Researcher: What is the target, and what are the two starting sequences?

Modeller: The target is a polymer-forming cytoskeletal protein from Spirochaetota, one of a family whose members assemble into filaments in bacteria. The chain shown may be only one domain of it. The binder is a nanobody, and both chains are numbered sequentially from their first residue.

Target sequence: MQALLMGPRRKPRDKPLLHATELSASTKLQGDLRADGSLLLKGNYAGTLASSSHVTIDREAVMESCTLTSLSLSVFGRFSGTIHAEGFVEILGKASVSALIDAPRVEIADTAHFEGQIRMPGVGD
Starting nanobody: QVQLQESGGGLVQAGGSLRLSCAASGSVTSKHFMGWYRQAPGKQREFVAISLGELTNYAGSVKGRFTISRDNAKNTVYLQMNSLEPEDTAVYYCNVVKRLSVYWGQGTQVTVSA

The predicted pose of the binder on its target:
């Protein structure tokens, strides 16, 4: 059923995501970042991150002392700080997350490590 | 739009205490993160404490010494800082996460003398 949830669009490797921003594995950034589209983070980042869409924290990424707000979030790397997601948070693979999470839906893979607190707003928030 | 006004900073001797306040305008409620960060000279801004409803979290360096609290009727968050050390010297900033935005105050200076 998961394929039906993705809709009719196929995902070829070279098909671009609209308004995606990618920060490479060699990136080390500190500060405040706002994107109107998706973010793919492969490097190290500290500070605040805001996206109107999806954020992916890739396997090699290290996010320290971050305040993150987004529509949705997938974490494969390391994250510490504060997460607000209006849709969902997924902690996947061998991710390591230490955070206070505010999101209506949170999934944590058996292989992942999570320490912290999760607040899920009331039904249908 | 959210506007934030910090107050309560100042000069204090090591071992002393200070209480910071941050008043928020706009429609900030207990559903929004309110928190404190600090930036010492020559250093990056770092997390100190965060509040969401009844939930709180602290940086390891301040845990047990600092306490965040909030007064939702006044739309205000507080930081009680006890057992202050010279290493706590910094500009302290209040922030709010509301929807898909992060809002910051202008900061208040805390200086801890030996």
């Amino acid at each position: 059923m998961q394929a039906l949830l993705m809709g009719p669009r196929r995902k070829p490797r070279d098909k671009p995501l609209l308004h995606a921003t990618e920060l490479s594995a060699s990136t080390k950034l500190q500060g405040d970042l706002r994107a109107d589209g998706s973010l793919l983070l492969k490097g190290n980042y500290a500070g605040t991150l805001a996206s109107s869409s999806h954020v992916t924290i890739d396997r090699e990424a290290v996010m320290e002392s971050c305040t993150l707000t987004s529509l949705s979030l997938s974490v494969f790397g390391r994250f510490s700080g504060t997460i607000h997601a209006e849709g969902f948070v997924e902690i996947l693979g061998k991710a390591s997350v230490s955070a206070l999470i505010d999101a209506p839906r949170v999934e944590i893979a058996d292989t992942a490590h999570f320490e912290g607190q999760i607040r899920m707003p009331g039904v249908g928030d | 739009q959210v506007q934030l006004q910090e107050s309560g900073g100042g000069l204090v001797q090591a071992g002393g205490s200070l209480r910071l306040s941050c008043a928020a305008s706009g429609s900030v409620t207990s559903k929004h993160f309110m928190g404190w960060y600090r930036q010492a000279p020559g250093k990056q801004r770092e997390f100190v404490a965060i509040s969401l409803g009844e939930l709180t979290n602290y940086a390891g360096s301040v845990k047990g010494r600092f306490t965040i609290s909030r007064d939702n009727a006044k739309n205000t968050v507080y930081l009680q800082m006890n057992s202050l050390e010279p290493e706590d010297t910094a500009v302290y900033y209040c922030n709010v996460v509301k929807r898909l935005s992060v809002y910051w105050g202008q900061g208040t200076q805390v200086t801890v003398s030996a």

Researcher: Where on the target does the nanobody sit, and how solid is that picture?

Modeller: It sits across a run of strands. One side of the site is polar and charged, with the target's Gln30, Asp32, Arg34 and Glu86. The middle is a row of small residues, Thr48 to Ser52 and Thr67 to Leu71. The other side holds Thr82, His84, Leu100, Asp102, Gln117 and Arg119. CDR1 and CDR2 cover that last part, while CDR3 runs over the middle towards Arg34. None of this is measured: the structures are models, and every effect on binding is a computed judgement drawn from how a structure predictor rates the interface.

Researcher: The first round trims two leucines, L55V + L100V, one in the binder's CDR2 and one in its CDR3. What happens?

Modeller: The pair is predicted to destabilize the complex severely, so the working design stays as it is. Binder Leu55 rests on the target's Leu100 and Gln117. Binder Leu100 lies against Ser52, Ser70 and Glu86, and its backbone hydrogen-bonds to Arg34. With both valines in, neither residue can be placed reliably. Lost side-chain bulk may be the reason, but this round can't say which swap matters more.

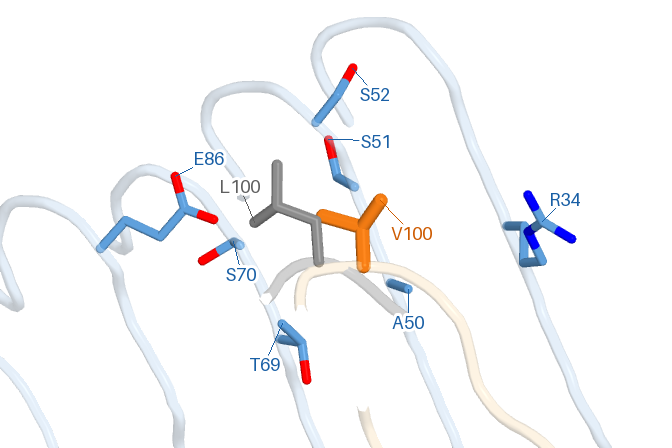
Close-up of L100V, with the old side chain in gray, the new one in orange and the target's Arg34, Ser52, Ser70 and Glu86 among the residues in blue. Throughout, dashed lines are the polar contacts of just the one model drawn; the text follows the consensus of the predictions, so the two can differ.

Researcher: Next is S101Y, in the middle of CDR3. Does a much larger side chain help there?

Modeller: Yes, predicted binding is stronger, and S101Y joins the working design. Ser101 makes only slight contact with the target's Arg34 and Thr69. Tyr101 lies against Arg34 and hydrogen-bonds to it. The likely gain is bulk, giving Arg34 a broad surface to rest on.

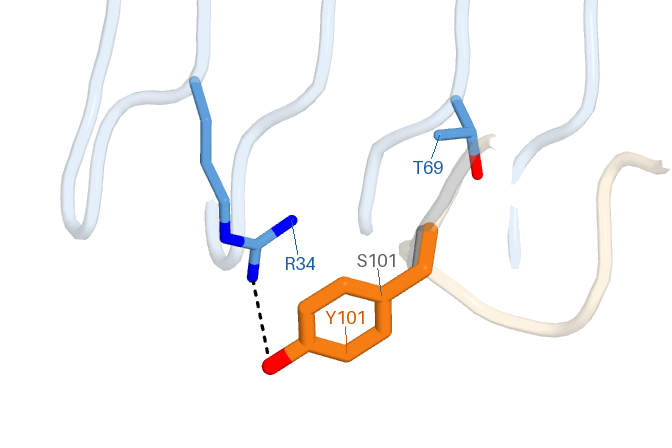
Close-up of S101Y beside the target's Arg34 and Thr69.

Researcher: E54D shortens an acidic side chain in CDR2 and keeps its charge. Any effect?

Modeller: Predicted binding is essentially unchanged, and the swap is not carried forward. Neither Glu54 nor Asp54 holds a lasting contact with the target, which probably explains why the length of the side chain matters so little.

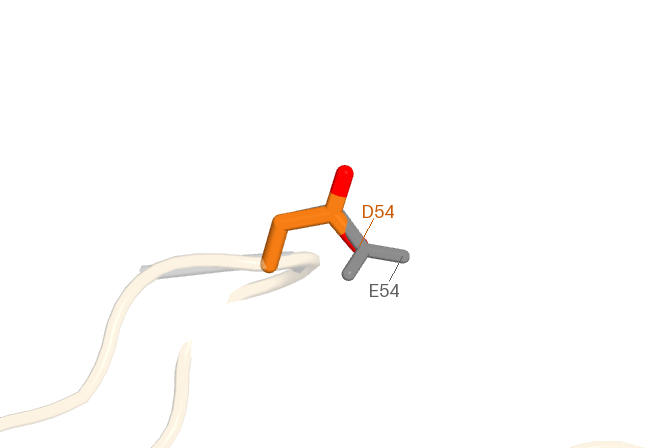
Close-up of E54D, where no target residue is close enough to be drawn.

Researcher: Now L55W + Y101F: a large aromatic in CDR2, and the new tyrosine in CDR3 without its hydroxyl.

Modeller: Together they are expected to hurt binding badly, and the working design keeps Leu55 and Tyr101. Leu55 sits on the target's Leu100 and Gln117, and Tyr101 on Arg34. In the variant, neither new side chain has a position the model trusts. Tryptophan may simply be too big for the space leucine fills, though the two swaps can't be separated here.

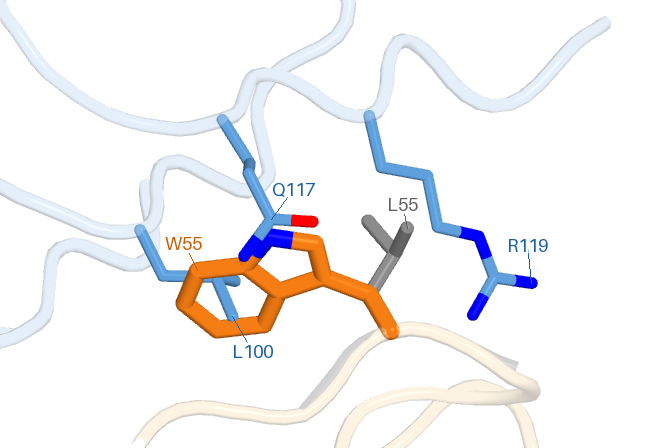
Close-up of L55W, laid onto the earlier design's pose, near the target's Leu100, Gln117 and Arg119.

Researcher: I50Q puts a polar side chain at the start of CDR2. Is that a better match for the threonines nearby?

Modeller: Predicted binding is weaker, so Ile50 stays. The contacts alone would suggest otherwise. Ile50 only grazes the target's Thr82 and Leu100, whereas Gln50 lies against Thr82 and hydrogen-bonds to it. One possible reason is that a polar group costs more to bury here than its new bond returns.

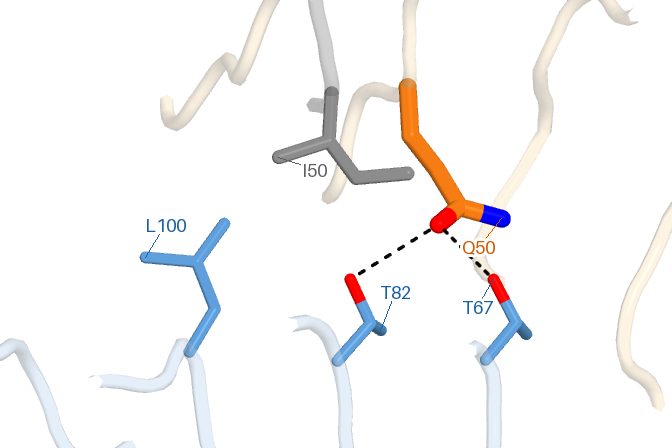
Close-up of I50Q near the target's Thr67, Thr82 and Leu100.

Researcher: K31H + I50S changes CDR1 and CDR2 at once. How does that pair fare?

Modeller: It is predicted to destabilize the complex, and neither swap is kept. Lys31 forms a salt bridge with the target's Asp125. His31 still touches Asp125 but hydrogen-bonds to Arg119 instead, while Ser50 bonds to Thr82. There are small gains elsewhere, and the binder's Gln44 loses its hydrogen bond to Gln30. As with glutamine, a polar residue at position 50 comes with weaker predicted binding, but the histidine may share the blame.

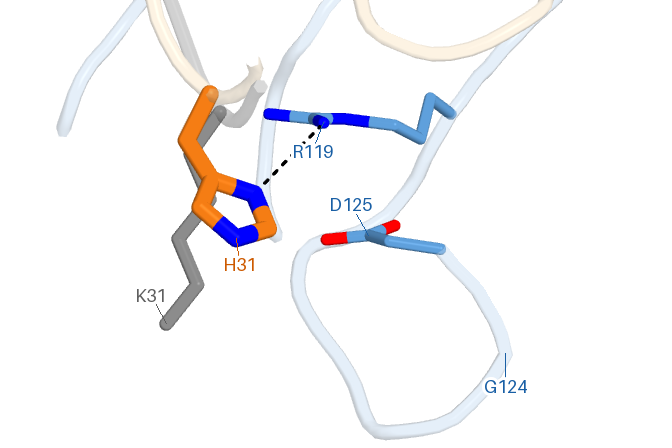
Close-up of K31H near the target's Arg119, Gly124 and Asp125.

Researcher: L52P places a proline in CDR2. What does that do?

Modeller: It is predicted to destabilize the complex severely, and Leu52 remains. That leucine rests on the target's Leu100, Asp102 and Arg119, and Pro52 can't be placed with any certainty. Proline restricts the backbone, so the loop may no longer take the shape it needs.

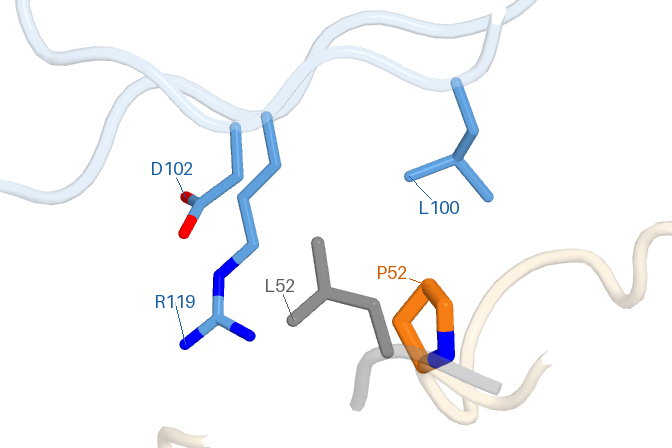
Close-up of L52P, laid onto the earlier design's pose, near the target's Leu100, Asp102 and Arg119.

Researcher: K31R returns to CDR1 and trades one positive charge for another. Does it matter which?

Modeller: Barely, it seems: predicted binding is about level, and Lys31 stays for now. The lysine's salt bridge is with the target's Asp125. Arg31 forms one with Asp102 instead, and also touches Pro121 and Asp125. Keeping the positive charge near acidic residues probably keeps the balance.

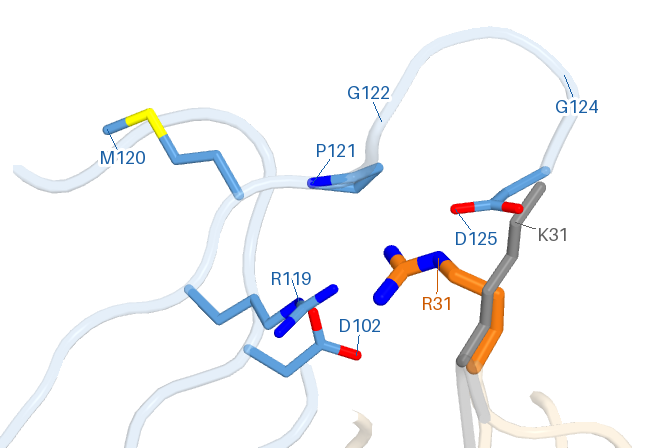
Close-up of K31R near the target's Asp102, Arg119, Pro121 and Asp125.

Researcher: L100I is a subtle swap in CDR3, since isoleucine has the same number of atoms as leucine. Is it tolerated?

Modeller: No, it is expected to hurt binding badly, and Leu100 is kept. The leucine's side chain touches the target's Ser52, Ser70 and Glu86 while its backbone bonds to Arg34. Ile100 has no dependable placement. Because the two are equally large and greasy, side-chain shape is the likelier problem: isoleucine, like valine, branches right beside the backbone.

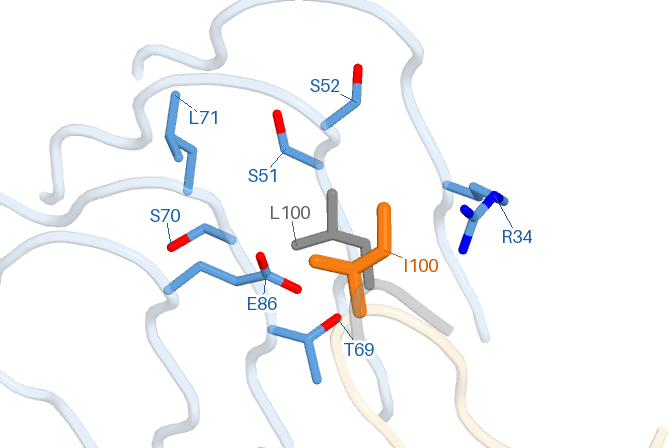
Close-up of L100I near the target's Arg34, Ser52, Ser70 and Glu86.

Researcher: V102F enlarges a greasy residue near the end of CDR3. What is the verdict?

Modeller: Predicted binding is stronger, and V102F joins S101Y in the working design. Val102 touches only the target's Thr48. Phe102 spreads over Thr48, Leu49, Ala50, Thr67 and Thr69, and the binder's Tyr37 now reaches Thr48 too. Some contacts go: Gln44 loses its hydrogen bond to Gln30, and Val97 its contact with His84. The wider greasy surface over small residues plausibly outweighs them.

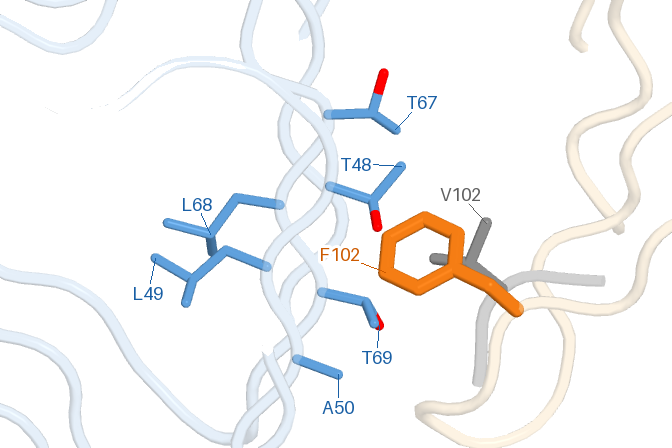
Close-up of V102F near the target's Thr48, Leu49, Ala50, Thr67 and Thr69.

Researcher: F33Y + Y101H adds a hydroxyl in CDR1 and changes the CDR3 tyrosine to histidine. Do the extra polar groups pay off?

Modeller: They don't; the pair is predicted to weaken binding greatly, and both residues stay as they were. Phe33 rests on the target's Thr82, His84, Leu100 and Asp102. Tyr33 gains hydrogen bonds to His84 and Asp102 but gives up Thr82 and Leu100, and the binder's Ile50 also leaves Thr82. His101 keeps both the bond and the contact with Arg34. The lost greasy contact around position 33 is a plausible cause, but the round doesn't isolate it.

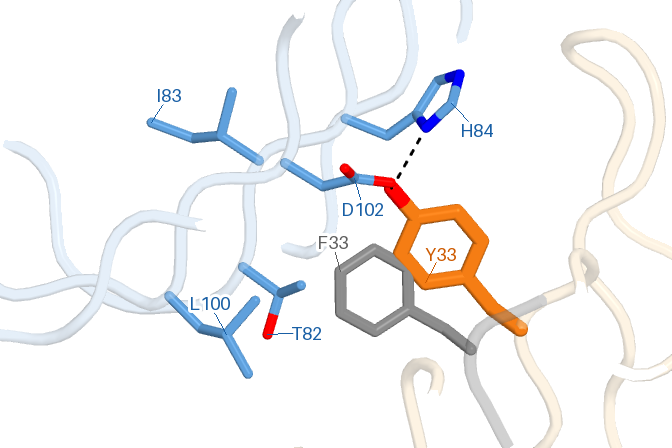
Close-up of F33Y near the target's Thr82, His84, Leu100 and Asp102.

Researcher: Y101W tests another large aromatic against Arg34. Better or worse than tyrosine?

Modeller: Neither, as predicted binding hardly moves, and Tyr101 stays. Trp101 still lies against the target's Arg34 but lacks the tyrosine's hydrogen bond. That suggests the bond adds little beyond what the bulky contact already provides.

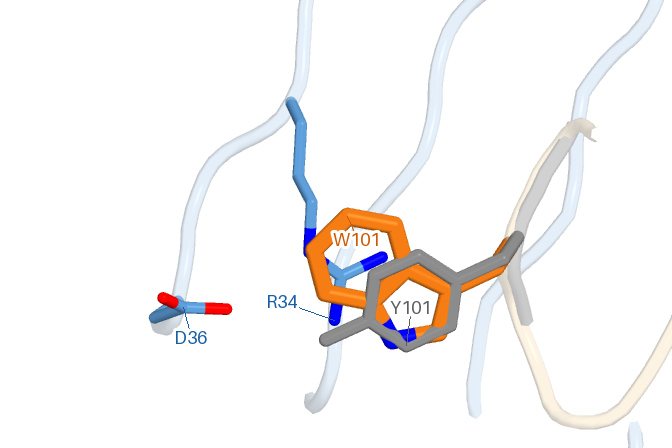
Close-up of Y101W near the target's Arg34 and Asp36.

Researcher: F33D replaces the CDR1 phenylalanine with a small acid. What follows?

Modeller: A large predicted loss, so Phe33 is retained. The phenylalanine's contacts with Thr82, His84, Leu100 and Asp102 on the target have no dependable replacement, since the model can't settle where Asp33 goes. A short charged side chain probably can't stand in for a greasy ring.

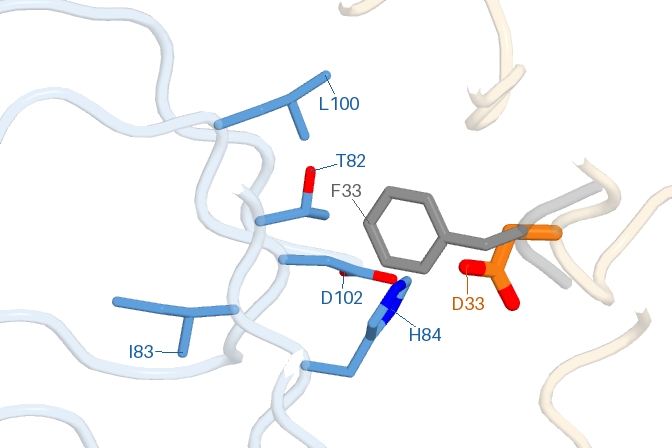
Close-up of F33D near the target's Thr82, His84, Leu100 and Asp102.

Researcher: And F33G, which removes that side chain altogether?

Modeller: This too is predicted to destabilize the complex severely, and it is not adopted. Gly33 has no lasting contact with the target, and Ile50 again loses Thr82. Val97 regains His84, which evidently isn't enough. The missing ring is the natural explanation.

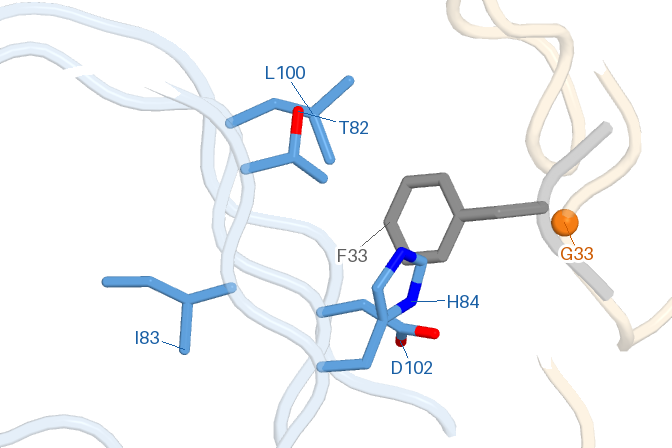
Close-up of F33G near the target's Thr82, His84, Leu100 and Asp102.

Researcher: Y101R points a positive charge at the target's own arginine. Does that clash show?

Modeller: Surprisingly little: the complex is predicted to be about as stable as before, and Tyr101 is kept. Arg101 sits close to the like-charged Arg34 yet still lies against it. Contact from a long side chain may offset the repulsion.

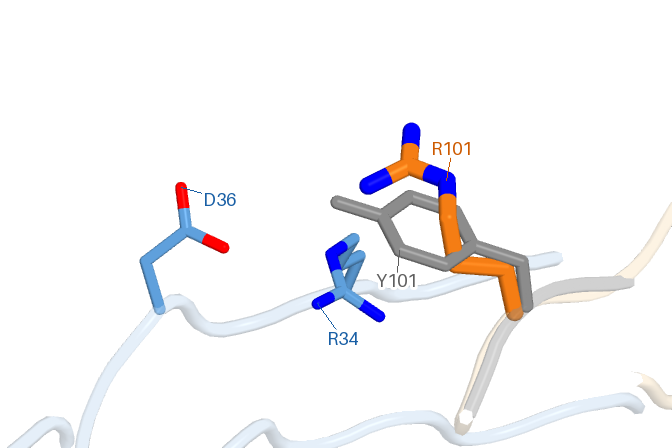
Close-up of Y101R near the target's Arg34 and Asp36.

Researcher: L55Y + Y101F revisits CDR2 with a smaller aromatic than tryptophan. How does it do?

Modeller: Predicted binding is far weaker, and neither swap is carried forward. The contacts don't explain it. Tyr55 still touches the target's Leu100 and Gln117, Phe101 still lies against Arg34 without the hydrogen bond, and the binder's Arg99 even gains a salt bridge with Glu86. Since Trp101 does without that bond at no clear cost, suspicion falls more on position 55, though this isn't proof.

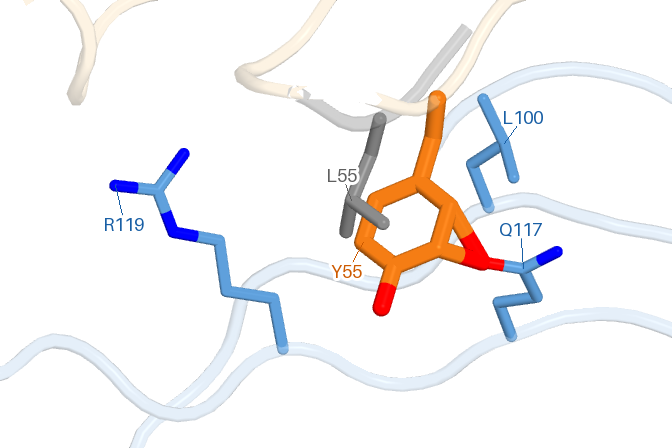
Close-up of L55Y near the target's Leu100, Gln117 and Arg119.

Researcher: K31R + L100F pairs the CDR1 arginine with a phenylalanine in CDR3. What does the model say?

Modeller: The pair is expected to help, and both swaps enter the working design. Position 31 has only slight contacts before and after. Phe100 keeps the backbone bond to the target's Arg34 and the contacts with Ser52, Ser70 and Glu86; it leaves Thr69 but adds Ser51 and Leu71. Arg99 now forms a salt bridge with Glu86. The larger ring is the likelier source of the gain, as K31R alone is about neutral in an earlier background, but L100F is not tested by itself.

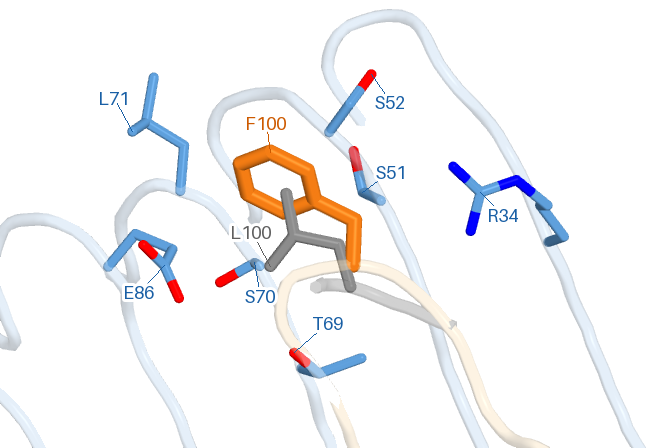
Close-up of L100F near the target's Arg34, Ser51, Ser52, Ser70, Leu71 and Glu86.

Researcher: What is the best design overall, then?

Modeller: It is the one carrying K31R, L100F, S101Y and V102F, and its predicted binding is far stronger than the starting nanobody's.

Best design: QVQLQESGGGLVQAGGSLRLSCAASGSVTSRHFMGWYRQAPGKQREFVAISLGELTNYAGSVKGRFTISRDNAKNTVYLQMNSLEPEDTAVYYCNVVKRFYFYWGQGTQVTVSA

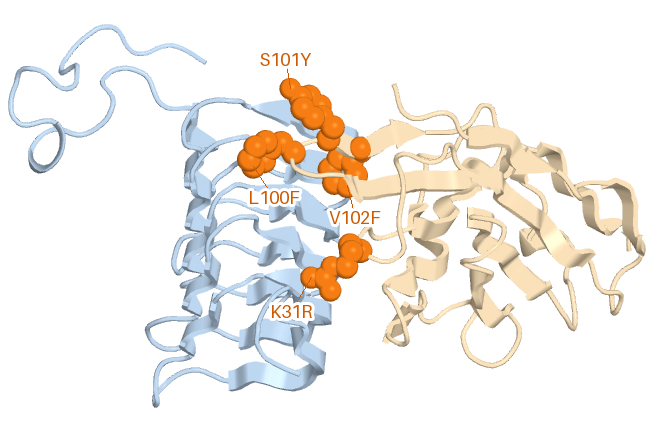
The whole final complex, with the target in pale blue, the binder in pale orange and the side chains that differ from the start as orange spheres.

Researcher: So what does this target want from a binder?

Modeller: The predictions favor a broad, greasy CDR3 over the target's small strand residues. Position 102 wants a large aromatic. Position 100 wants leucine or, probably, phenylalanine, while isoleucine fares badly and valine does too in its one paired test. Position 101 wants bulk against the target's Arg34: tyrosine, tryptophan and arginine come out about equal, and the setbacks with phenylalanine or histidine there always include a second swap.

In CDR1, phenylalanine at 33 looks essential, with aspartate and glycine both very costly and tyrosine doubtful. Position 31 accepts lysine or arginine. In CDR2, keep leucine at 52 and avoid proline. Leucine is also the safest choice at 55, where valine, tryptophan and tyrosine all accompany large losses, though never alone. Position 50 favors isoleucine over glutamine, and probably over serine. Position 54 looks free to vary, at least between glutamate and aspartate.

The broader lesson is that an added hydrogen bond doesn't guarantee a gain. At positions 33 and 50, new polar contacts appear in rounds where predicted binding falls. Here, well-placed greasy surface seems to count for more, and whether any of these designs truly binds remains unknown.